The starting design is a 119-residue nanobody (VHH) set against a TusA family sulfurtransferase from Thiomicrospira. All structures and binding effects described here are computed, and none has been measured in the laboratory.

Target sequence, possibly one domain of the protein: MFEVDLRGLVCPMPLIRLKKVLVEQRDVAEFKLLLSDRGALKDVPAFCHQAGLDAEVSKDEETLIIWVKRRQNTIEQDKI

Starting nanobody: EVQLVESGGGLVQPGGSLRLSCAASGRSFSSLDYGWFRQAPGQEREFVALIFRDVGFTDYSDSAKGRFTISRDNAKNTVYLQMNSLKPEDTGVYFCAAFDYEGKQEFYWGQGTQVTVSS

The predicted pose of the binder on its target:
């Protein structure tokens, strides 16, 4: 799990930073994004859907959190 | 190491349309993401539209949604911004940007093209 602090960033920077982290941390399967921009609640899940990533929105007190996971593949779960 | 050249700006009446082009050179076009930003006099540069190399994903500012469409043509190394239903508030210099996540410089900017919407 890799935590990414995106608080204080506004559109489009949360997405740009997320993509940079995804490229830099290719061996990480799960990311915890900390956000303050409500626009990212639309942008991040929309990007994840098209990019083949899972996104789950949550909230811890007043902090917006999106969990981003690389889609499950055959590495962790035996399937043929 | 990426060079971006915008074109297609001009003077248009409110309600009109323009298509901006951004020609990219220097690096593989298909390995980068692109966006359009604009700047009115005395204002900070603001986001307009984004297109990722991952086919199909686009995003827009609230002011652009429903009126502007970003697209890319990998064969021509060109990014487009189709602007419809233009308003005087859209007046400004429009900049193409490229985003490089693996290089030493994250952002590359063009020199801009002027769009003027005259009431």
């Amino acid at each position: 799990m890799f935590e990414v602090d995106l608080r204080g960033l506004v559109c489009p920077m949360p997405l740009i930073r997320l993509k940079k982290v995804l490229v830099e941390q290719r061996d990480v399967a799960e990311f915890k994004l900390l956000l303050s921009d409500r626009g990212a609640l639309k942008d991040v899940p929309a990007f994840c859907h098209q990019a083949g990533l899972d996104a789950e929105v949550s909230k811890d007190e007043e902090t917006l959190i999106i969990w981003v996971k690389r889609r499950q593949n055959t590495i962790e779960q035996d399937k043929i | 190491e990426v060079q971006l050249v915008e074109s297609g700006g001009g003077l248009v009446q409110p309600g009109g349309s323009l298509r901006l082009s951004c020609a990219a050179s220097g690096r593989s076009f298909s390995s980068l993401d692109y966006g359009w930003f604009r700047q009115a006099p005395g204002q900070e540069r603001e986001f307009v539209a984004l297109i990722f190399r991952d086919v199909g994903f686009t995003d827009y500012s609230d002011s652009a949604k429903g009126r502007f469409t970003i697209s890319r043509d990998n064969a021509k190394n060109t990014v487009y911004l189709q602007m419809n239903s233009l308003k005087p508030e859209d007046t400004g210099v429009y900049f193409c940007a490229a985003f490089d996540y693996e290089g030493k410089q994250e952002f590359y900017w063009g020199q801009g093209t002027q769009v003027t919407v005259s009431s």

Residues are numbered sequentially along each chain, without an antibody numbering scheme. The nanobody sits on a mostly helical surface. Its framework residues F37 and F47 meet a target loop at P12, while CDR2 residues L50, F52 and F57 cover a patch formed by target L15, I16, A46, F47 and Q50. CDR3 reaches target M13, I16, K19 and K20. Binder D33 and D54 form salt bridges with target K19, and binder E106 with target K20. Each variant is built on and compared with the best design so far, called the reference.

Y101K replaces a CDR3 tyrosine that lies against target I16, K19 and K20. The variant's predicted engagement with the target fades sharply, and no reliable pose emerges. The likely cause is that lysine removes a broad ring surface and brings a positive charge close to the target's lysines.

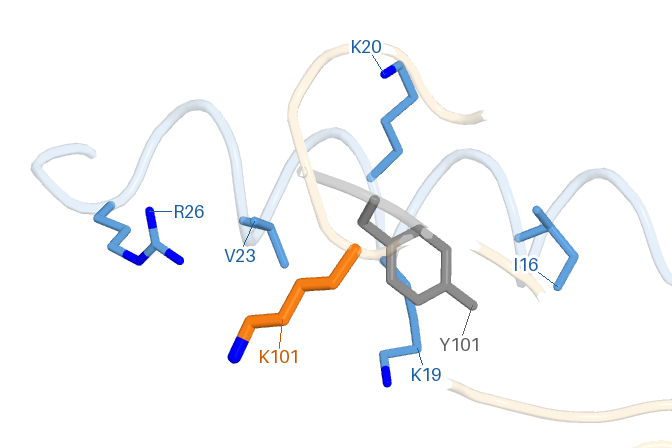
Y101K is overlaid on the reference pose near target I16, K19, K20, V23 and R26, with the old side chain gray, the new one orange and target residues blue. Only one of the repeated predictions is pictured each time, with dashes for its possible hydrogen bonds; the text counts only contacts that most of the models share.

F52L alters a CDR2 phenylalanine that contacts target L15, I16, K19 and F47. Predicted affinity shows no real departure from the reference, and F52 is kept. The leucine still meets target K19 and F47, though no longer L15 or I16. A fairly large nonpolar side chain appears sufficient here, even without a ring.

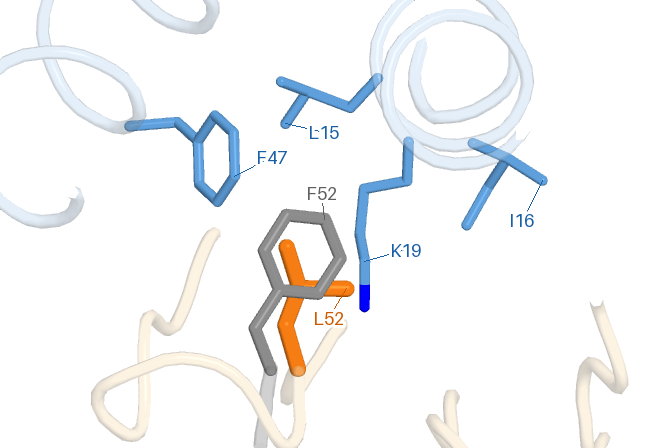
F52L is shown with target L15, I16, K19 and F47.

D33S changes the CDR1 aspartate that pairs with target K19. After D33S, the binder is predicted to bind far more loosely, and its placement becomes uncertain. Serine is small and polar but uncharged, which suggests that polarity alone cannot replace the salt bridge.

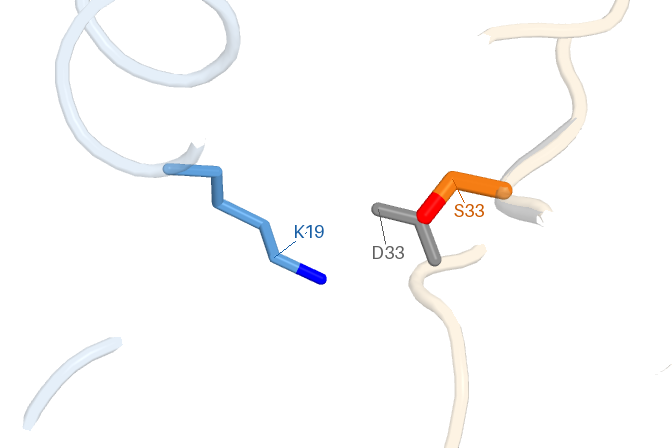
D33S is overlaid on the reference pose beside target K19.

D33Y puts an aromatic ring in place of the same partner of target K19. Carrying D33Y, the binder is expected to attach much less firmly, again without a dependable pose. The small and the large replacement both lack a negative charge, so its loss is the simplest explanation for both results.

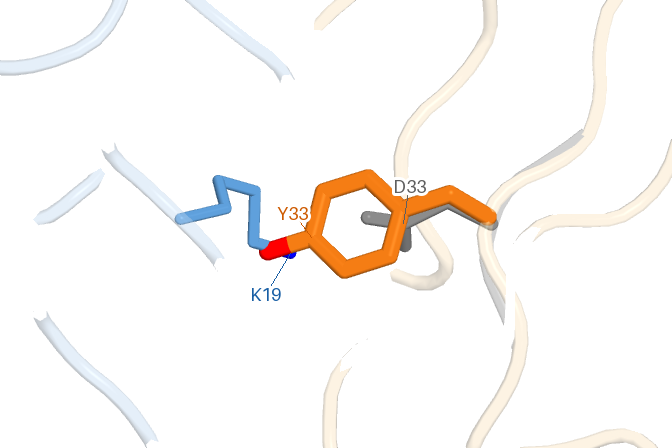
D33Y is overlaid on the reference pose beside target K19.

F57P replaces a CDR2 phenylalanine that spans target L15, A46, F47 and Q50. The variant should, by prediction, bind less tightly than the reference. Proline retains only target F47 and Q50. Elsewhere, binder D59 comes against target L15 and binder F52 loses target I16. Proline's short reach and constrained backbone probably suit this patch less well.

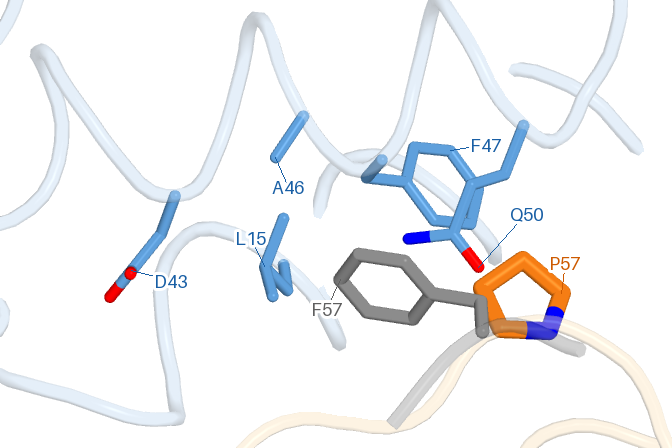
F57P is shown with target L15, D43, A46, F47 and Q50.

V55I enlarges a CDR2 valine that only grazes target Q50. Upon V55I, the complex is predicted to form more readily, and this variant becomes the reference. The isoleucine rests against target F47, Q50, A51 and K79, and its backbone forms a hydrogen bond with Q50. Binder D33 also gains packing contact with target K19. The added carbon probably lets the side chain fill space that valine leaves open, while preserving its branched shape.

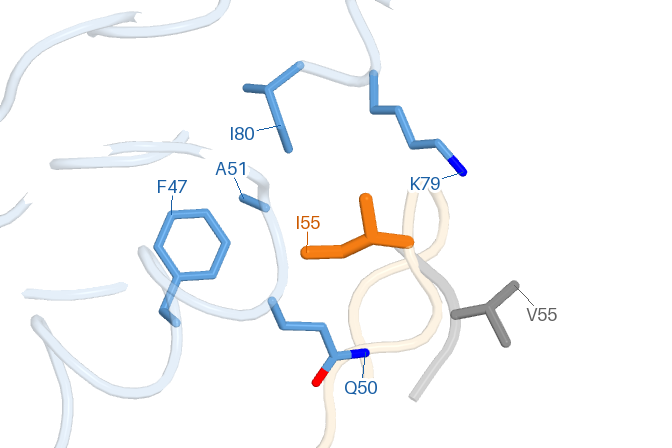
V55I is shown with target F47, Q50, A51, K79 and I80.

F52V, made on the V55I reference, shortens the side chain that contacts target L15, I16, K19 and F47. Modelled engagement with the target falls steeply, and no pose can be assigned with confidence. Since leucine is tolerated here, the ring itself is unlikely to be the issue. Valine is probably too short to fill the site.

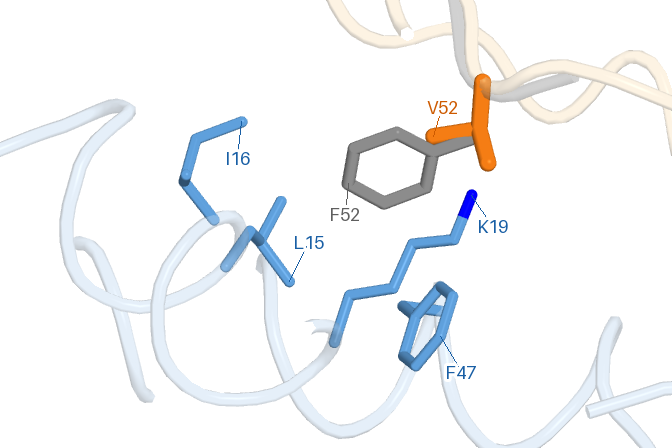
F52V is overlaid on the reference pose among target L15, I16, K19 and F47.

F57N substitutes a polar amide for the ring lying across target L15, A46, F47 and Q50. Predicted affinity shows a large decline from the reference, and the model yields no trustworthy pose. This largely nonpolar patch probably offers an amide little in return for the water it must shed.

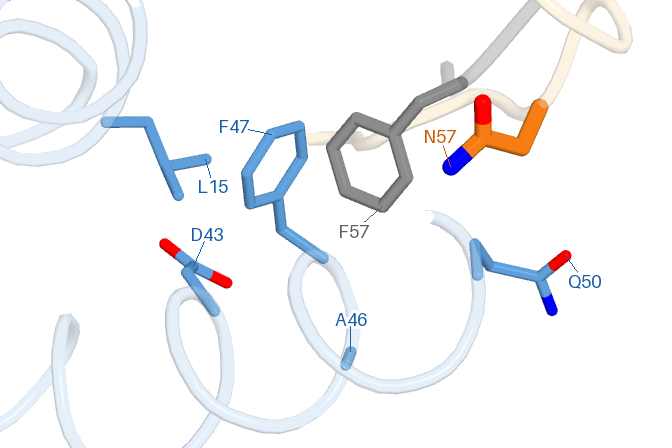
F57N is shown with target L15, D43, A46, F47 and Q50.

F57L places an aliphatic side chain at the same position, where phenylalanine meets target L15, A46, F47 and Q50. After F57L, the binder is expected to bind about as before, and the reference stands. Leucine keeps only target F47. Binder Y101 picks up target I16, but binder F37 loses target P12, binder F52 loses target I16, and the hydrogen bond from binder I55 disappears. The contacts do not explain why these losses cost so little, though leucine does preserve the position's hydrophobic character.

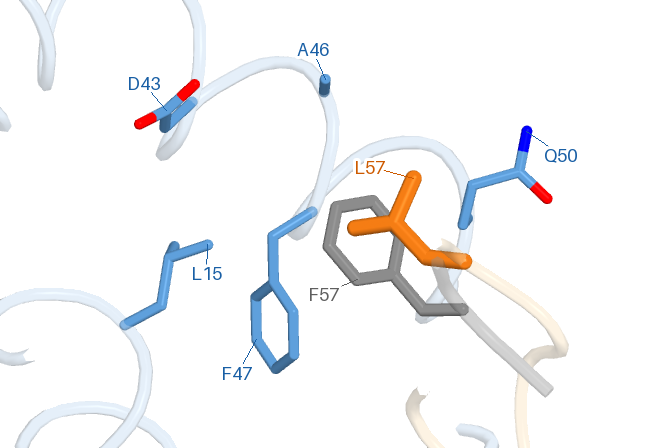
F57L is shown with target L15, D43, A46, F47 and Q50.

L50D introduces a carboxylate where a CDR2 leucine touches target I16. Carrying L50D, the binder is predicted to attach far less firmly, and no credible pose is found. Burying a charge against a hydrocarbon side chain is costly, and this probably adds to the loss of leucine's nonpolar contact.

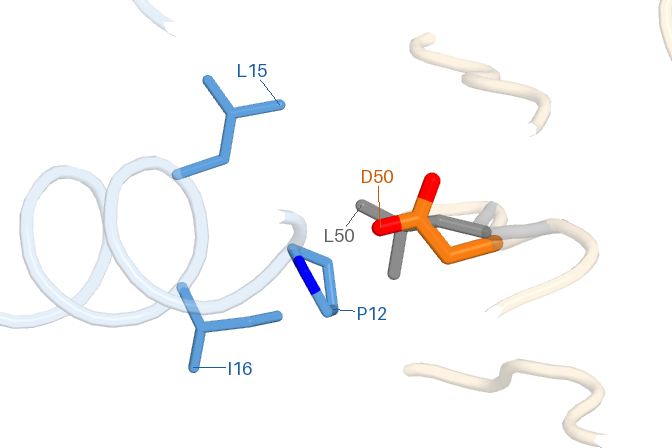
L50D is overlaid on the reference pose near target P12, L15 and I16.

F52Y adds a hydroxyl to the ring that sits among target L15, I16, K19 and F47. The variant is expected to bind less tightly than the reference. Tyrosine forms hydrogen bonds to the target backbone at L15 and I16 and still contacts L15, K19 and F47, but it stops packing against I16. Binder R53 is also no longer close to the like-charged target K19. These apparent gains may not repay the cost of fitting a polar group into a site that suits phenylalanine and leucine.

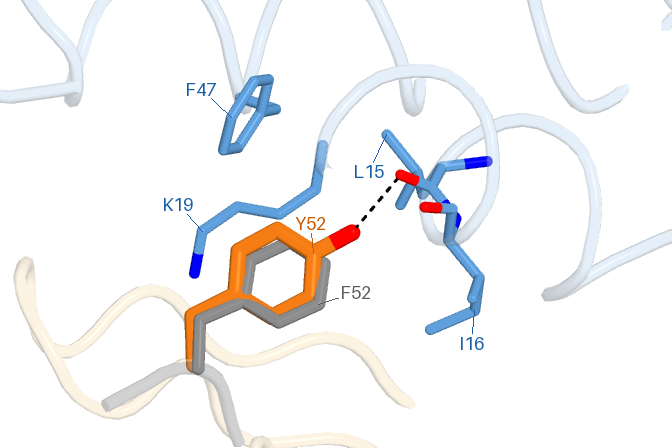
F52Y is shown with target L15, I16, K19 and F47.

F57W enlarges the ring that covers target L15, A46, F47 and Q50. Upon F57W, the modelled complex forms less readily. Tryptophan retains target L15, F47 and Q50 but loses A46. With the other substitutions at this position, the result suggests a preference for a nonpolar side chain about the size of leucine or phenylalanine.

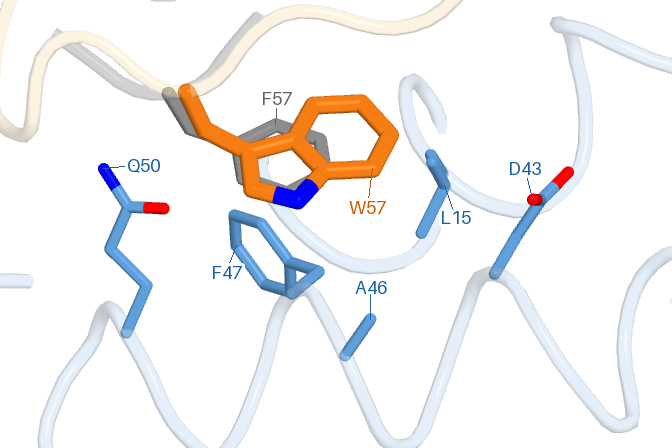
F57W is shown with target L15, D43, A46, F47 and Q50.

E106D shortens a CDR3 glutamate that, in the current reference, forms a salt bridge with target R17. Predicted engagement with the target remains about steady, and E106 is retained. Aspartate makes the same salt bridge, and binder Y101 gains contact with target I16. The pairing appears to accommodate either length of acidic side chain.

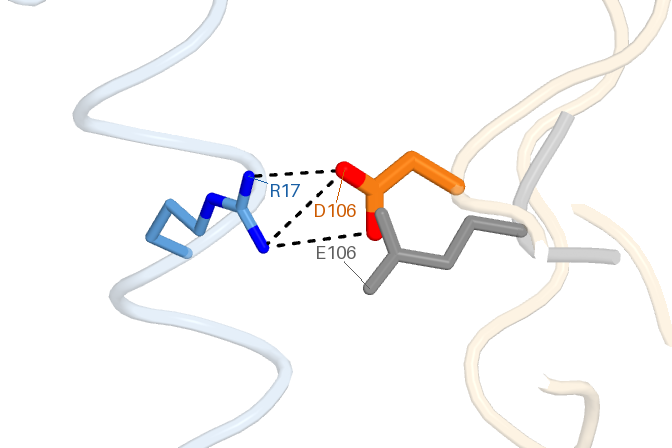
E106D is shown with target R17.

L32N changes a CDR1 leucine that has no consistent contact with the target. Computed affinity is essentially level with the reference, which is unchanged. Asparagine makes no lasting contact either. Binder D33 loses its packing against target K19, and binder R53 no longer lies near that lysine. The position probably tolerates a polar residue because it lies outside the interface.

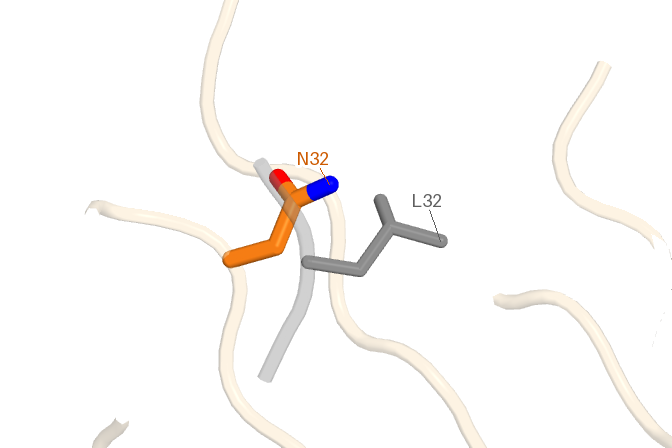
L32N is shown alone, with no target residue close enough to be drawn.

L50I exchanges the CDR2 leucine that touches target I16 for its isomer. After L50I, the binder is predicted to bind more tightly, and the reference now carries V55I + L50I. Isoleucine keeps target I16 and also reaches target P12. Binder Y101 gains contact with target I16 as binder F52 gives it up, and binder R53 is no longer near target K19. Branching closer to the backbone probably fits the space between target P12 and I16 better while keeping it nonpolar.

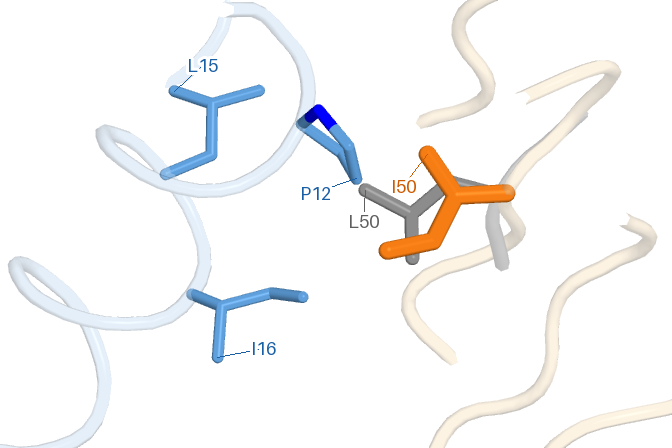
L50I is shown with target P12, L15 and I16.

Y101Q puts a neutral amide in place of the tyrosine that lies against target I16, K19 and K20. Carrying Y101Q, the binder is expected to attach much less firmly. The pose shifts, and glutamine only brushes target R17. Binder I50 loses target P12, and binder D54 loses its salt bridge with target K19. Because both lysine and glutamine fare badly, the missing ring is a likelier common cause than charge repulsion.

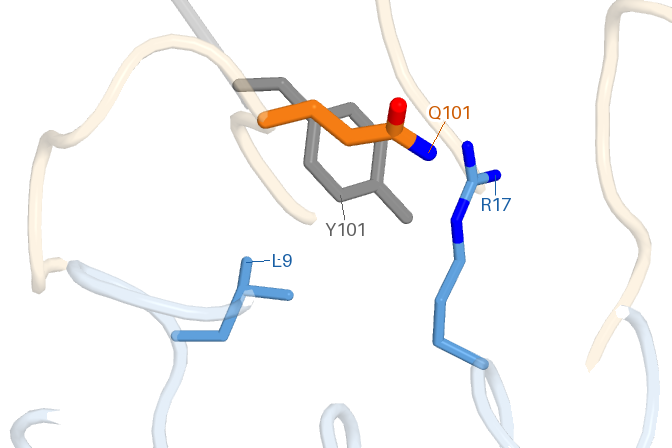
Y101Q is shown with target L9 and R17, with the earlier binder overlaid on the new pose.

The best design overall is V55I + L50I. It is predicted to bind far better than the starting nanobody, and its interface is modelled with confidence.

Final nanobody: EVQLVESGGGLVQPGGSLRLSCAASGRSFSSLDYGWFRQAPGQEREFVAIIFRDIGFTDYSDSAKGRFTISRDNAKNTVYLQMNSLKPEDTGVYFCAAFDYEGKQEFYWGQGTQVTVSS

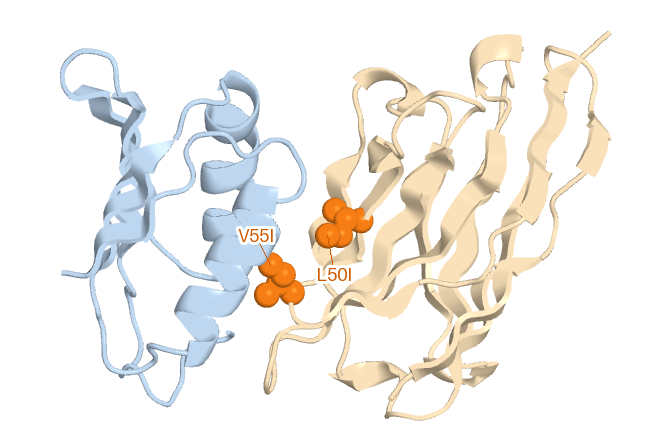
The final complex is shown with the target pale blue, the binder pale orange and the side chains changed by V55I + L50I as orange spheres.

Against this target, the predictions favor a closely fitted nonpolar CDR2 surface. Isoleucine is preferred at binder position 50, against target P12 and I16, and at position 55, against target F47, Q50, A51 and K79. Binder positions 52 and 57, around target L15 and F47, suit phenylalanine and tolerate leucine. Near target K19, the predictions favor keeping the charge of binder D33 and the ring of binder Y101. Binder D54, F47, F99 and F107 also contribute contacts but remain untested, as does binder D59, which lies near the like-charged target D43. Binder position 106 accepts either acidic residue, and position 32 accepts leucine or asparagine.

The changes predicted to weaken binding, and so best avoided, are removing the charge at binder position 33, adding one at 50, using valine or tyrosine at 52, using proline, asparagine or tryptophan at 57, and trading the ring at 101 for a flexible polar side chain.